# Substitutions in a nanobody against a bacterial DUF4258 protein

The target is a bacterial DUF4258 domain-containing protein: MIEKIRTAVSTGNIEWQKHALERMLERGISRKRVKNILLSGEIIDAYPGDKPYSSFLVYGQDDGDVIHVVAAYDDKSGTCFIITVYRPDLKYFESNLKTRRKK

The starting binder is a nanobody (VHH): QWQLVESGGGLVQAGGSLRLSCTASGRTIKDYDMGWYRQTAGNEREWVAFISSDDTTIYADSVKGRFTISRDNAKNTVYLQMNSLKPEDTAVYYCARRKAGDSYPDAEIYWGQGTPVTVSS

In silico complex, binder last:
Amino acid sequence: MIEKIRTAVSTGNIEWQKHALERMLERGISRKRVKNILLSGEIIDAYPGDKPYSSFLVYGQDDGDVIHVVAAYDDKSGTCFIITVYRPDLKYFESNLKTRRKK
Amino acid sequence: QWQLVESGGGLVQAGGSLRLSCTASGRTIKDYDMGWYRQTAGNEREWVAFISSDDTTIYADSVKGRFTISRDNAKNTVYLQMNSLKPEDTAVYYCARRKAGDSYPDAEIYWGQGTPVTVSS
């Protein structure tokens, strides 16, 4: 899956959801940084309940910042949809900002 | 008290099979996304497989085609059928519950205690 997402990013087959753009503006995260995370990052979680497409949580670092990107992928169009973008919170993630906390 | 109890772990030779079970008590799994994570010695927990409340399944690339997740809401149980096991599958396997539609940073995950799986070469 990560290779399909990277291909979509590299070929410009990206759709930026309104919610994602709003969060990126609020959080000061550029489209370039999101693309860098998708090109070099790894899938650390998945959301089969998301519609119309399952989505994936991508972890990555860009210029020392850890950023999480939630992306969906449409196999028919080869399009990657950016659902949301955030900096992970230690409330939900361990100090590596990659592993979800065990309660 | 809500509890997730895993079972079915153990020692198996490479190429073998195991079936893990995760039974919930206190609450039904009917409306929840359920899944499996694993943690190898000295590494972080990683996702393995998830099943949504409507039976949509998704797998990590490392297990796709070898592992099958399923659910039986009447038994309040989630299964992980693990076939063609490899030494790199050796880990503690954790059952996890997530609320359906809670996909993002605010989603809490409720964890089981874990069941160890050892795959010998």

The site includes the target's strand from I43 to Y47, the following loop from P48 to K51, and strand residues F56, V70, I83, T84 and Y86. It extends to loop residues such as D89, Y92, E94 and R100. The nanobody meets this surface mainly with its framework and its CDR2 and CDR3 loops. Numbering is sequential along each chain and follows no antibody scheme.

Every structure and outcome here is computed by a prediction model, not measured. Each trial modifies the working design, which is the best so far and is initially the starting binder.

Trial 1. My read on I51M/D106L is a loss in predicted affinity. Beforehand, binder I51 only grazes target P48, while binder D106 rests against target Y92. The variant cannot be placed reliably on the target, so there are no new contacts to interpret, and neither substitution can be blamed alone. Both are dropped.

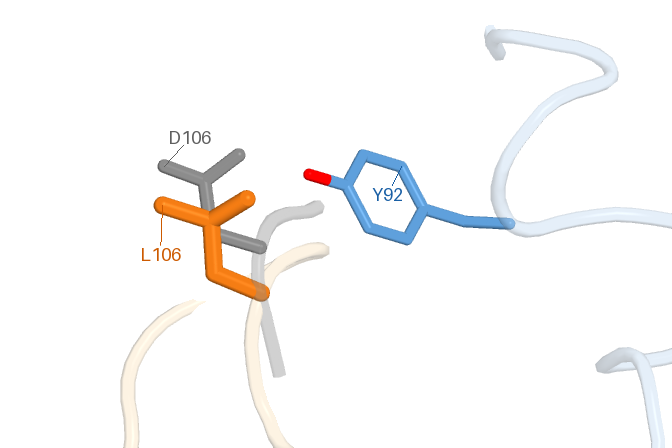
D106L beside target Y92, with the old side chain in gray, the new one in orange and the target in blue. Dashes in these pictures mark polar contacts in a single prediction; only those that persist from model to model count as bonds in the text.

Trial 2. P105E versus the working design: much stronger predicted binding. In CDR3, the proline lies against target Y86. Glutamate keeps that contact, reaches target Y92 and F93, and hydrogen-bonds to the backbone of target D89, while its own backbone bonds to target R100. Replacing a rigid ring with a flexible polar side chain may let the loop settle more closely. Some contacts disappear elsewhere, including a salt bridge from binder E44 to target K98, but P105E is carried forward.

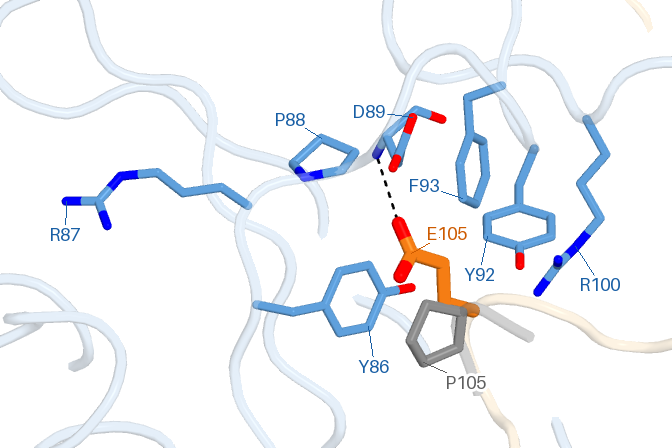
P105E with target Y86, D89, Y92, F93 and R100.

Trial 3. For the D106I variant, predicted affinity declines. Aspartate and isoleucine both sit against target Y92, so the added hydrophobicity brings no new partner. Binder E44 also comes near the like-charged target E42, though the contacts do not establish a cause. The binder keeps D106.

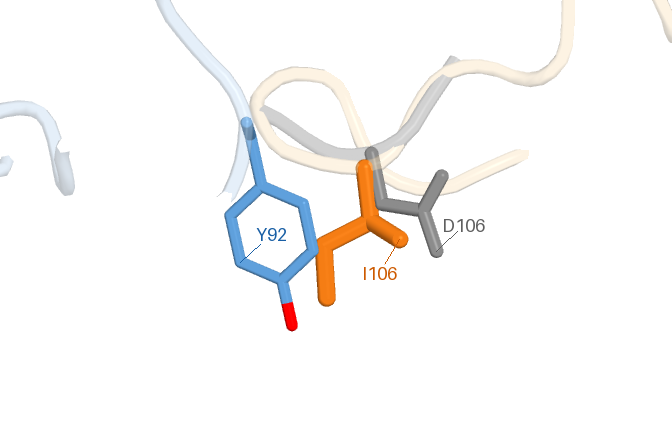
D106I beside target Y92.

Trial 4. The D33E change is predicted to help binding. Either acid at this CDR1 position touches target P48 and hydrogen-bonds to the backbone of target G49. Elsewhere, binder T56 regains contact with target P48, and binder F50 loses target A46. The extra methylene may allow the same hydrogen bond with less strain, although the contacts alone cannot show this. D33E joins the working design.

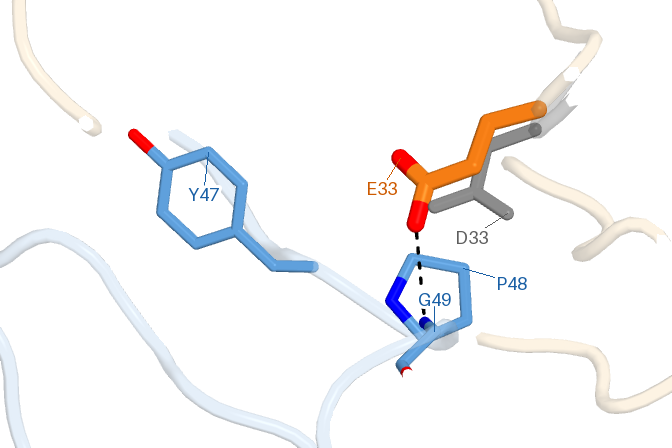
D33E with target Y47, P48 and G49.

Trial 5. I read E105W as a loss in predicted affinity. Tryptophan still lies against target Y86 and Y92, but gives up the contact with target F93 and the hydrogen bonds to target D89 and R100. A bulky, rigid ring seems to fit less well here, despite the aromatic neighbors. Glutamate stays.

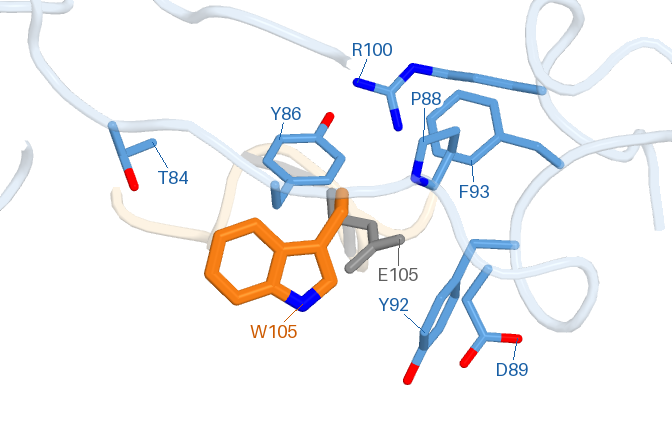
E105W with target Y86, D89, Y92, F93 and R100.

Trial 6. T56M/Y104L versus the working design: much weaker predicted binding. Binder T56 ordinarily touches target P48 and hydrogen-bonds to target K51. Binder Y104 nestles among target Y47, D50, V70, I83 and T84, with a hydrogen bond to that aspartate. Both substitutions remove a hydroxyl, but the variant has no dependable modelled arrangement and their effects cannot be separated. Neither is kept.

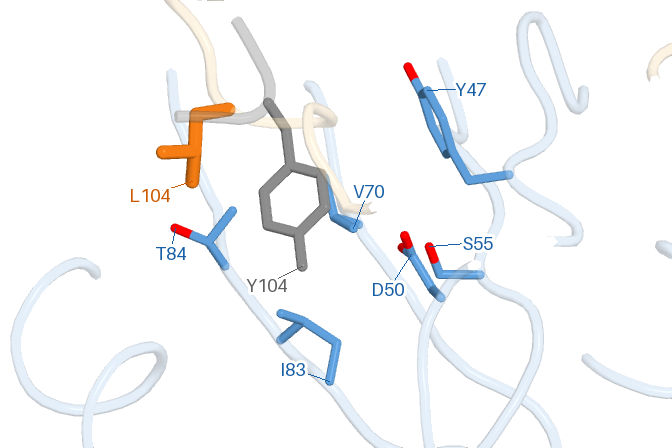
Y104L with target Y47, D50, V70, I83 and T84.

Trial 7. For the E33Y/T56Q variant, predicted affinity declines sharply. Binder Y33 contacts target Y47 and P48 but lacks glutamate's hydrogen bond to the target G49 backbone. Binder Q56 loses threonine's bond to target K51 and only brushes target P48. Either change could loosen the hold on this loop, and the pair is discarded.

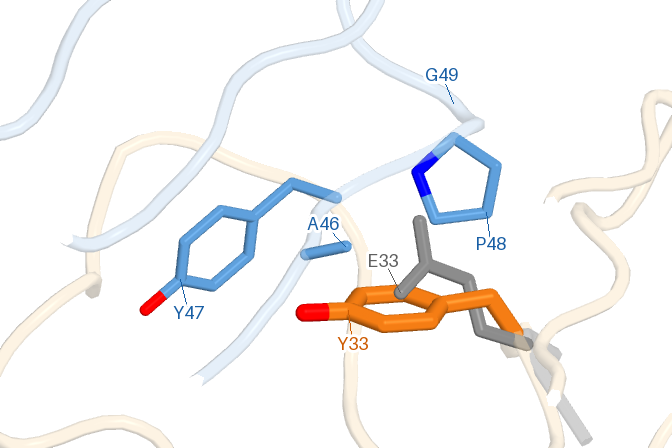
E33Y with target A46, Y47, P48 and G49.

Trial 8. The Y104E change is predicted to hurt binding greatly. Glutamate finds hydrogen bonds to target H19 and T84, but abandons tyrosine's contacts with target Y47, D50, V70, I83 and R100. Binder S103 picks up target Y47 and V70, apparently without making up the difference. A charged group is probably a poor replacement for a ring on this partly hydrophobic patch, so tyrosine remains.

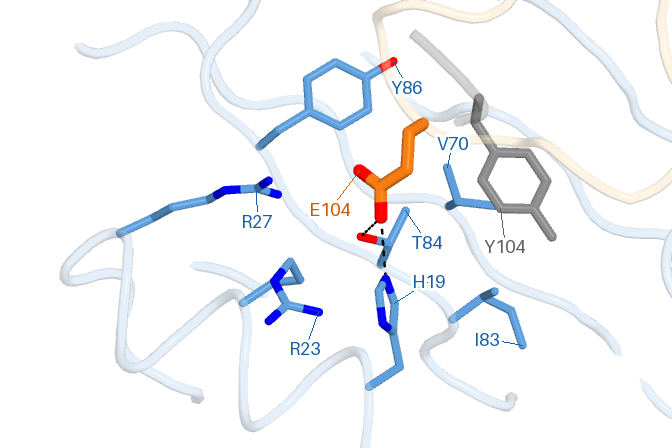
Y104E with target H19, V70, I83 and T84.

Trial 9. My read on S52Y/D106Q is a large loss in predicted affinity. In the working design, binder S52 sits against target P48 and binder D106 against target Y92. Tyrosine might crowd the space that serine occupies, but with two substitutions and no trustworthy model of the complex, that is conjecture. Both are set aside.

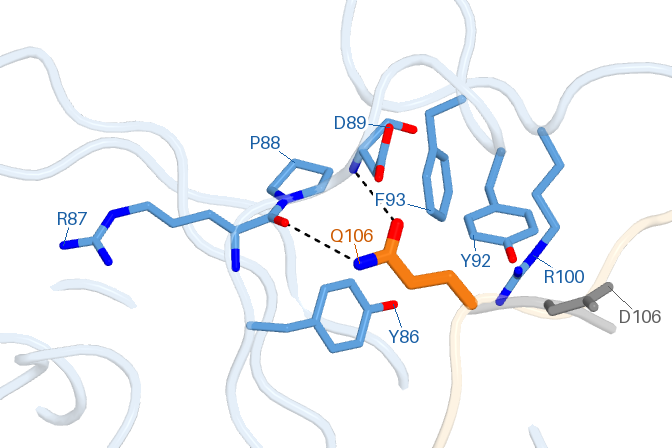
D106Q with target Y86, D89, Y92, F93 and R100.

Trial 10. I51L versus the working design: much weaker predicted binding. Both isomers make only glancing contact with target P48, so the contacts do not explain the result. Moving the side chain's branch point may disturb how the nanobody supports CDR2. Isoleucine is retained.

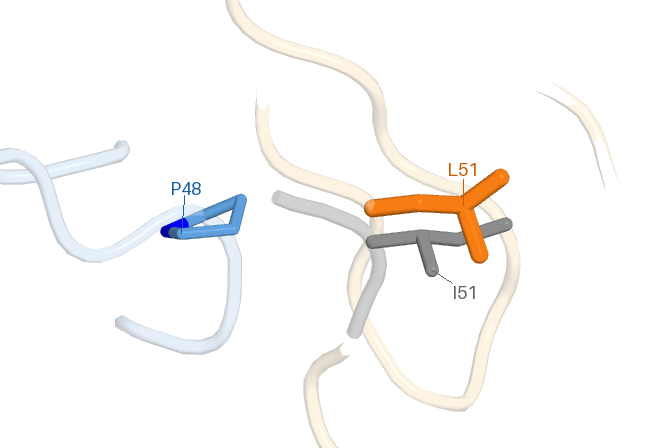
I51L near target P48.

Trial 11. For the E105R variant, predicted affinity holds steady. Arginine lies against target Y86 and D89, lacks glutamate's hydrogen bonds and approaches the like-charged target R27. Since reversing the charge is tolerated, neither the negative charge nor those bonds appear essential. A long, flexible polar side chain may be what separates glutamate and arginine from proline and tryptophan here. The working design keeps E105.

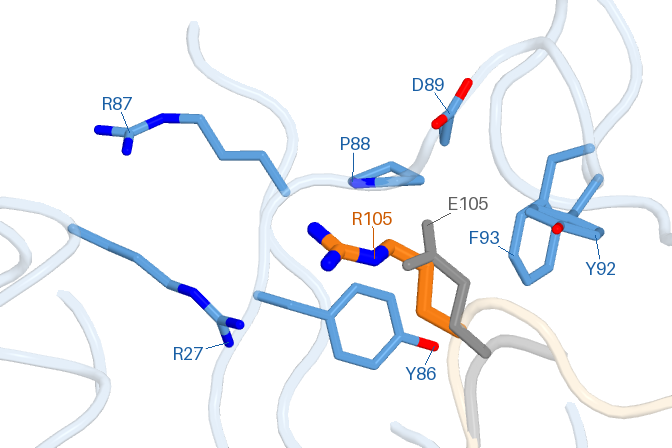
E105R with target R27, Y86, D89 and Y92.

Trial 12. The T56I/I58V change is predicted to help binding. Binder I56 stays against target P48 while giving up threonine's hydrogen bond to target K51. The smaller binder V58 preserves isoleucine's contacts with target A46, P48 and F56. Together they may distribute hydrophobic bulk better around the target proline, though neither can be credited alone. Both are carried forward.

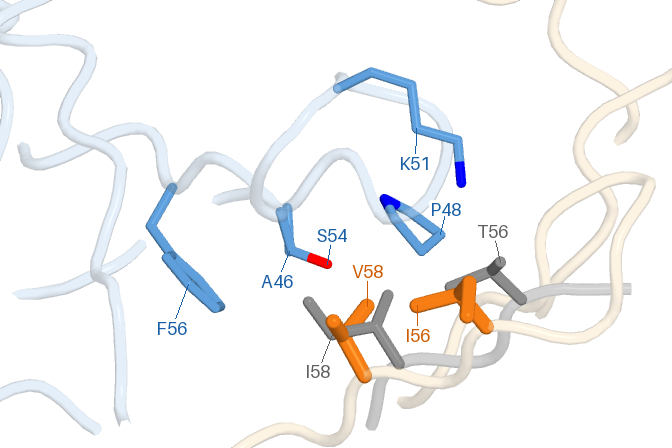
T56I/I58V with target A46, P48, K51 and F56.

Trial 13. I read D55G as making no real difference to predicted affinity. Neither residue at this CDR2 position has a consistent target partner, which probably explains why the side chain is dispensable. A backbone hydrogen bond from binder Y104 to target Y47 reappears without evident benefit. The binder keeps D55.

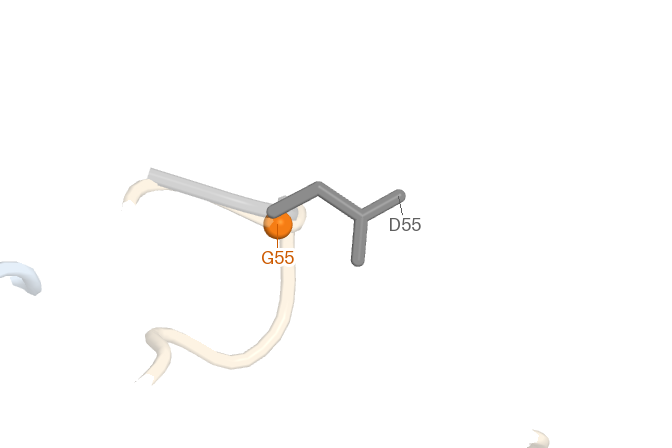
D55G, with no target residue close enough to be drawn.

Trial 14. E33Y versus the working design: much weaker predicted binding. Glutamate touches target Y47 and P48 and hydrogen-bonds to the target G49 backbone, whereas tyrosine merely leans on that glycine. Here the substitution is costly without the T56Q that accompanies it in trial 7. Both acids tried at this position make the backbone bond and both tyrosine variants lack it, suggesting that a carboxylate suits this loop. Glutamate stays.

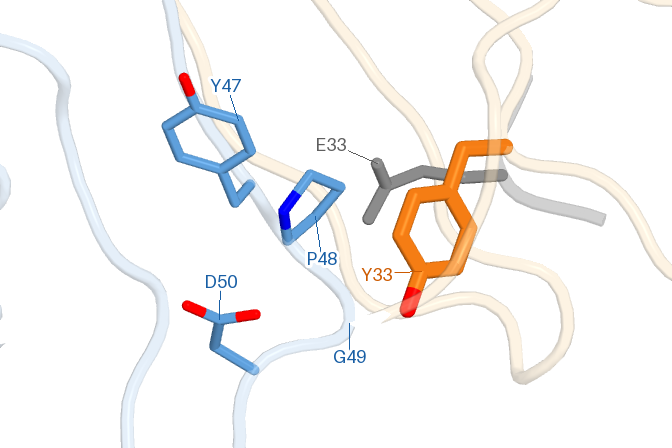
E33Y with target Y47, P48, G49 and D50.

Trial 15. For the V58Y variant, predicted affinity declines steeply. Tyrosine retains target A46 and F56 and reaches target M1, but loses valine's contact with target P48. Binder D61 also loses its hydrogen bond to the target M1 backbone. The ring is probably too large for a spot that accommodates valine or isoleucine, and it is not kept.

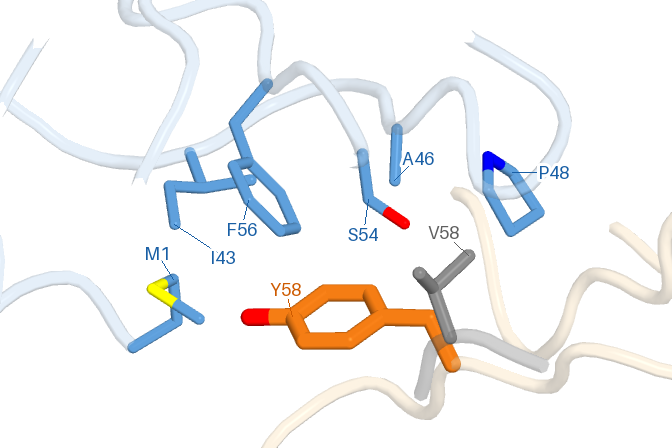
V58Y with target M1, A46, P48 and F56.

Trial 16. The Y104L change is predicted to hurt binding. Leucine only skims target R100, losing tyrosine's broad contact with target Y47, V70, I83 and T84 and its hydrogen bond to target D50. Binder S103 takes over contacts with target Y47 and D50, perhaps softening the loss. Hydrophobicity alone seems insufficient at this position, and tyrosine remains.

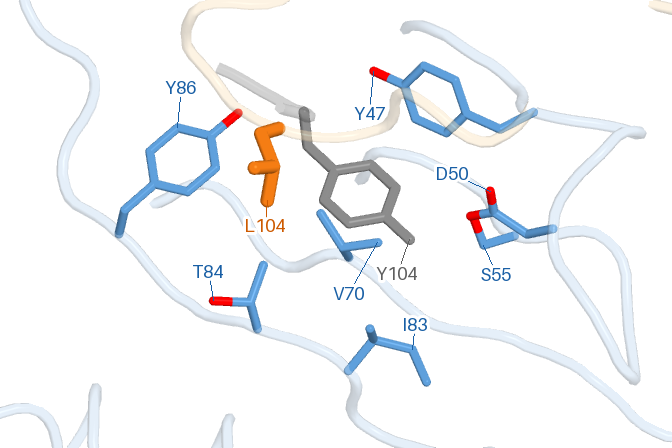
Y104L with target Y47, D50, V70, I83, T84 and Y86.

Trial 17. My read on I109Y is no real difference in predicted affinity. Isoleucine scarcely reaches target R100, while tyrosine rests against it and hydrogen-bonds to target D45. However, binder Y37 no longer sits snugly against target D45, nor binder E33 against target P48. The gains and losses may cancel, and the binder keeps I109.

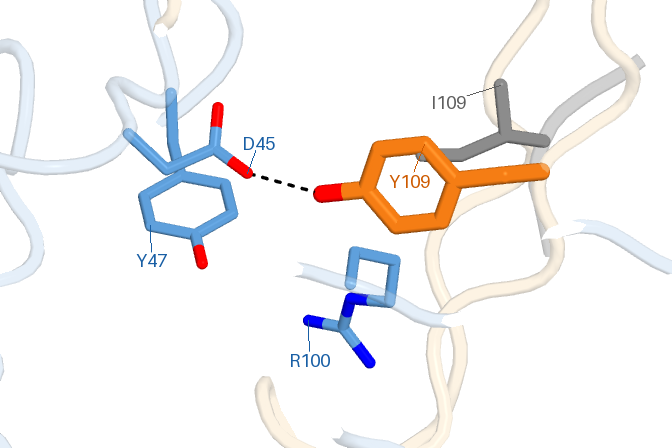
I109Y with target D45, Y47 and R100.

Trial 18. A107P versus the working design: stronger predicted binding. Proline turns alanine's marginal contact with target R100 into a firm one. Binder A100 now meets target G49 and binder D61 bonds to the target I2 backbone, although binder R98 loses target Y47 and binder K64 nears the like-charged target K4. Because proline restricts the backbone, it may also hold CDR3 in a suitable shape. A107P is carried forward.

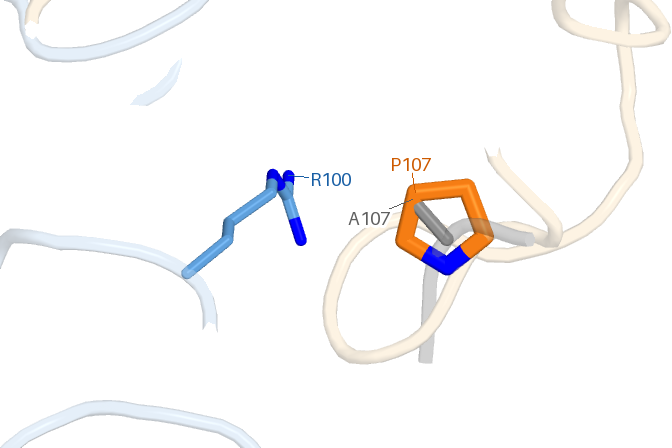
A107P beside target R100.

Trial 19. For the R98Q variant, predicted affinity declines sharply. Arginine at the base of CDR3 forms a salt bridge with target D45 and a hydrogen bond to the target A46 backbone. The shorter, neutral glutamine makes neither and only brushes target Y47. Binder I56, A100 and Y104 also lose contacts, suggesting that the arginine helps seat the wider interface. It is retained.

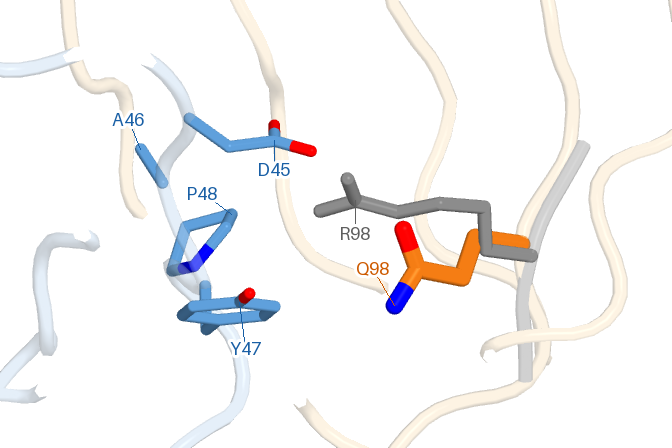
R98Q with target D45, A46, Y47 and P48.

The best design overall carries D33E/T56I/I58V/P105E/A107P and is predicted to bind far better than the start, with a confidently modelled interface: QWQLVESGGGLVQAGGSLRLSCTASGRTIKDYEMGWYRQTAGNEREWVAFISSDDITVYADSVKGRFTISRDNAKNTVYLQMNSLKPEDTAVYYCARRKAGDSYEDPEIYWGQGTPVTVSS

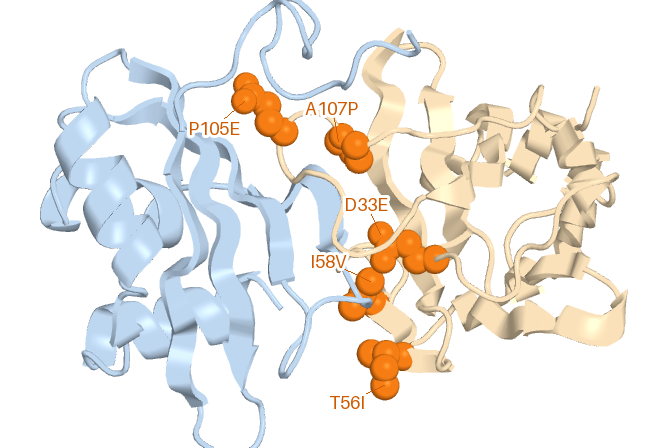
The final complex, with the target in pale blue, the binder in pale orange and the side chains that differ from the start as orange spheres.

In the binder's CDR3, the predictions favor arginine at 98 to pair with target D45, and tyrosine at 104 to cover the patch around target Y47, V70 and I83 while bonding to target D50. They prefer a long, flexible polar residue of either charge at binder position 105, near target Y86 and D89, and proline at 107 against target R100.

Around target P48 and G49, they favor glutamate at binder position 33 and the compact hydrophobic pair of isoleucine at 56 and valine at 58. The modelled interface also rests on untested framework contacts: binder Y37 with target D45, binder R45 with target E94, and binder W47 along target I43 to A46.

The predictions argue against tyrosine at binder positions 33 and 58, proline or tryptophan at 105, isoleucine at 106, glutamine at 98, and leucine or glutamate at 104. They also favor leaving binder I51 alone, since even a conservative substitution at this barely contacting position carries a large predicted cost.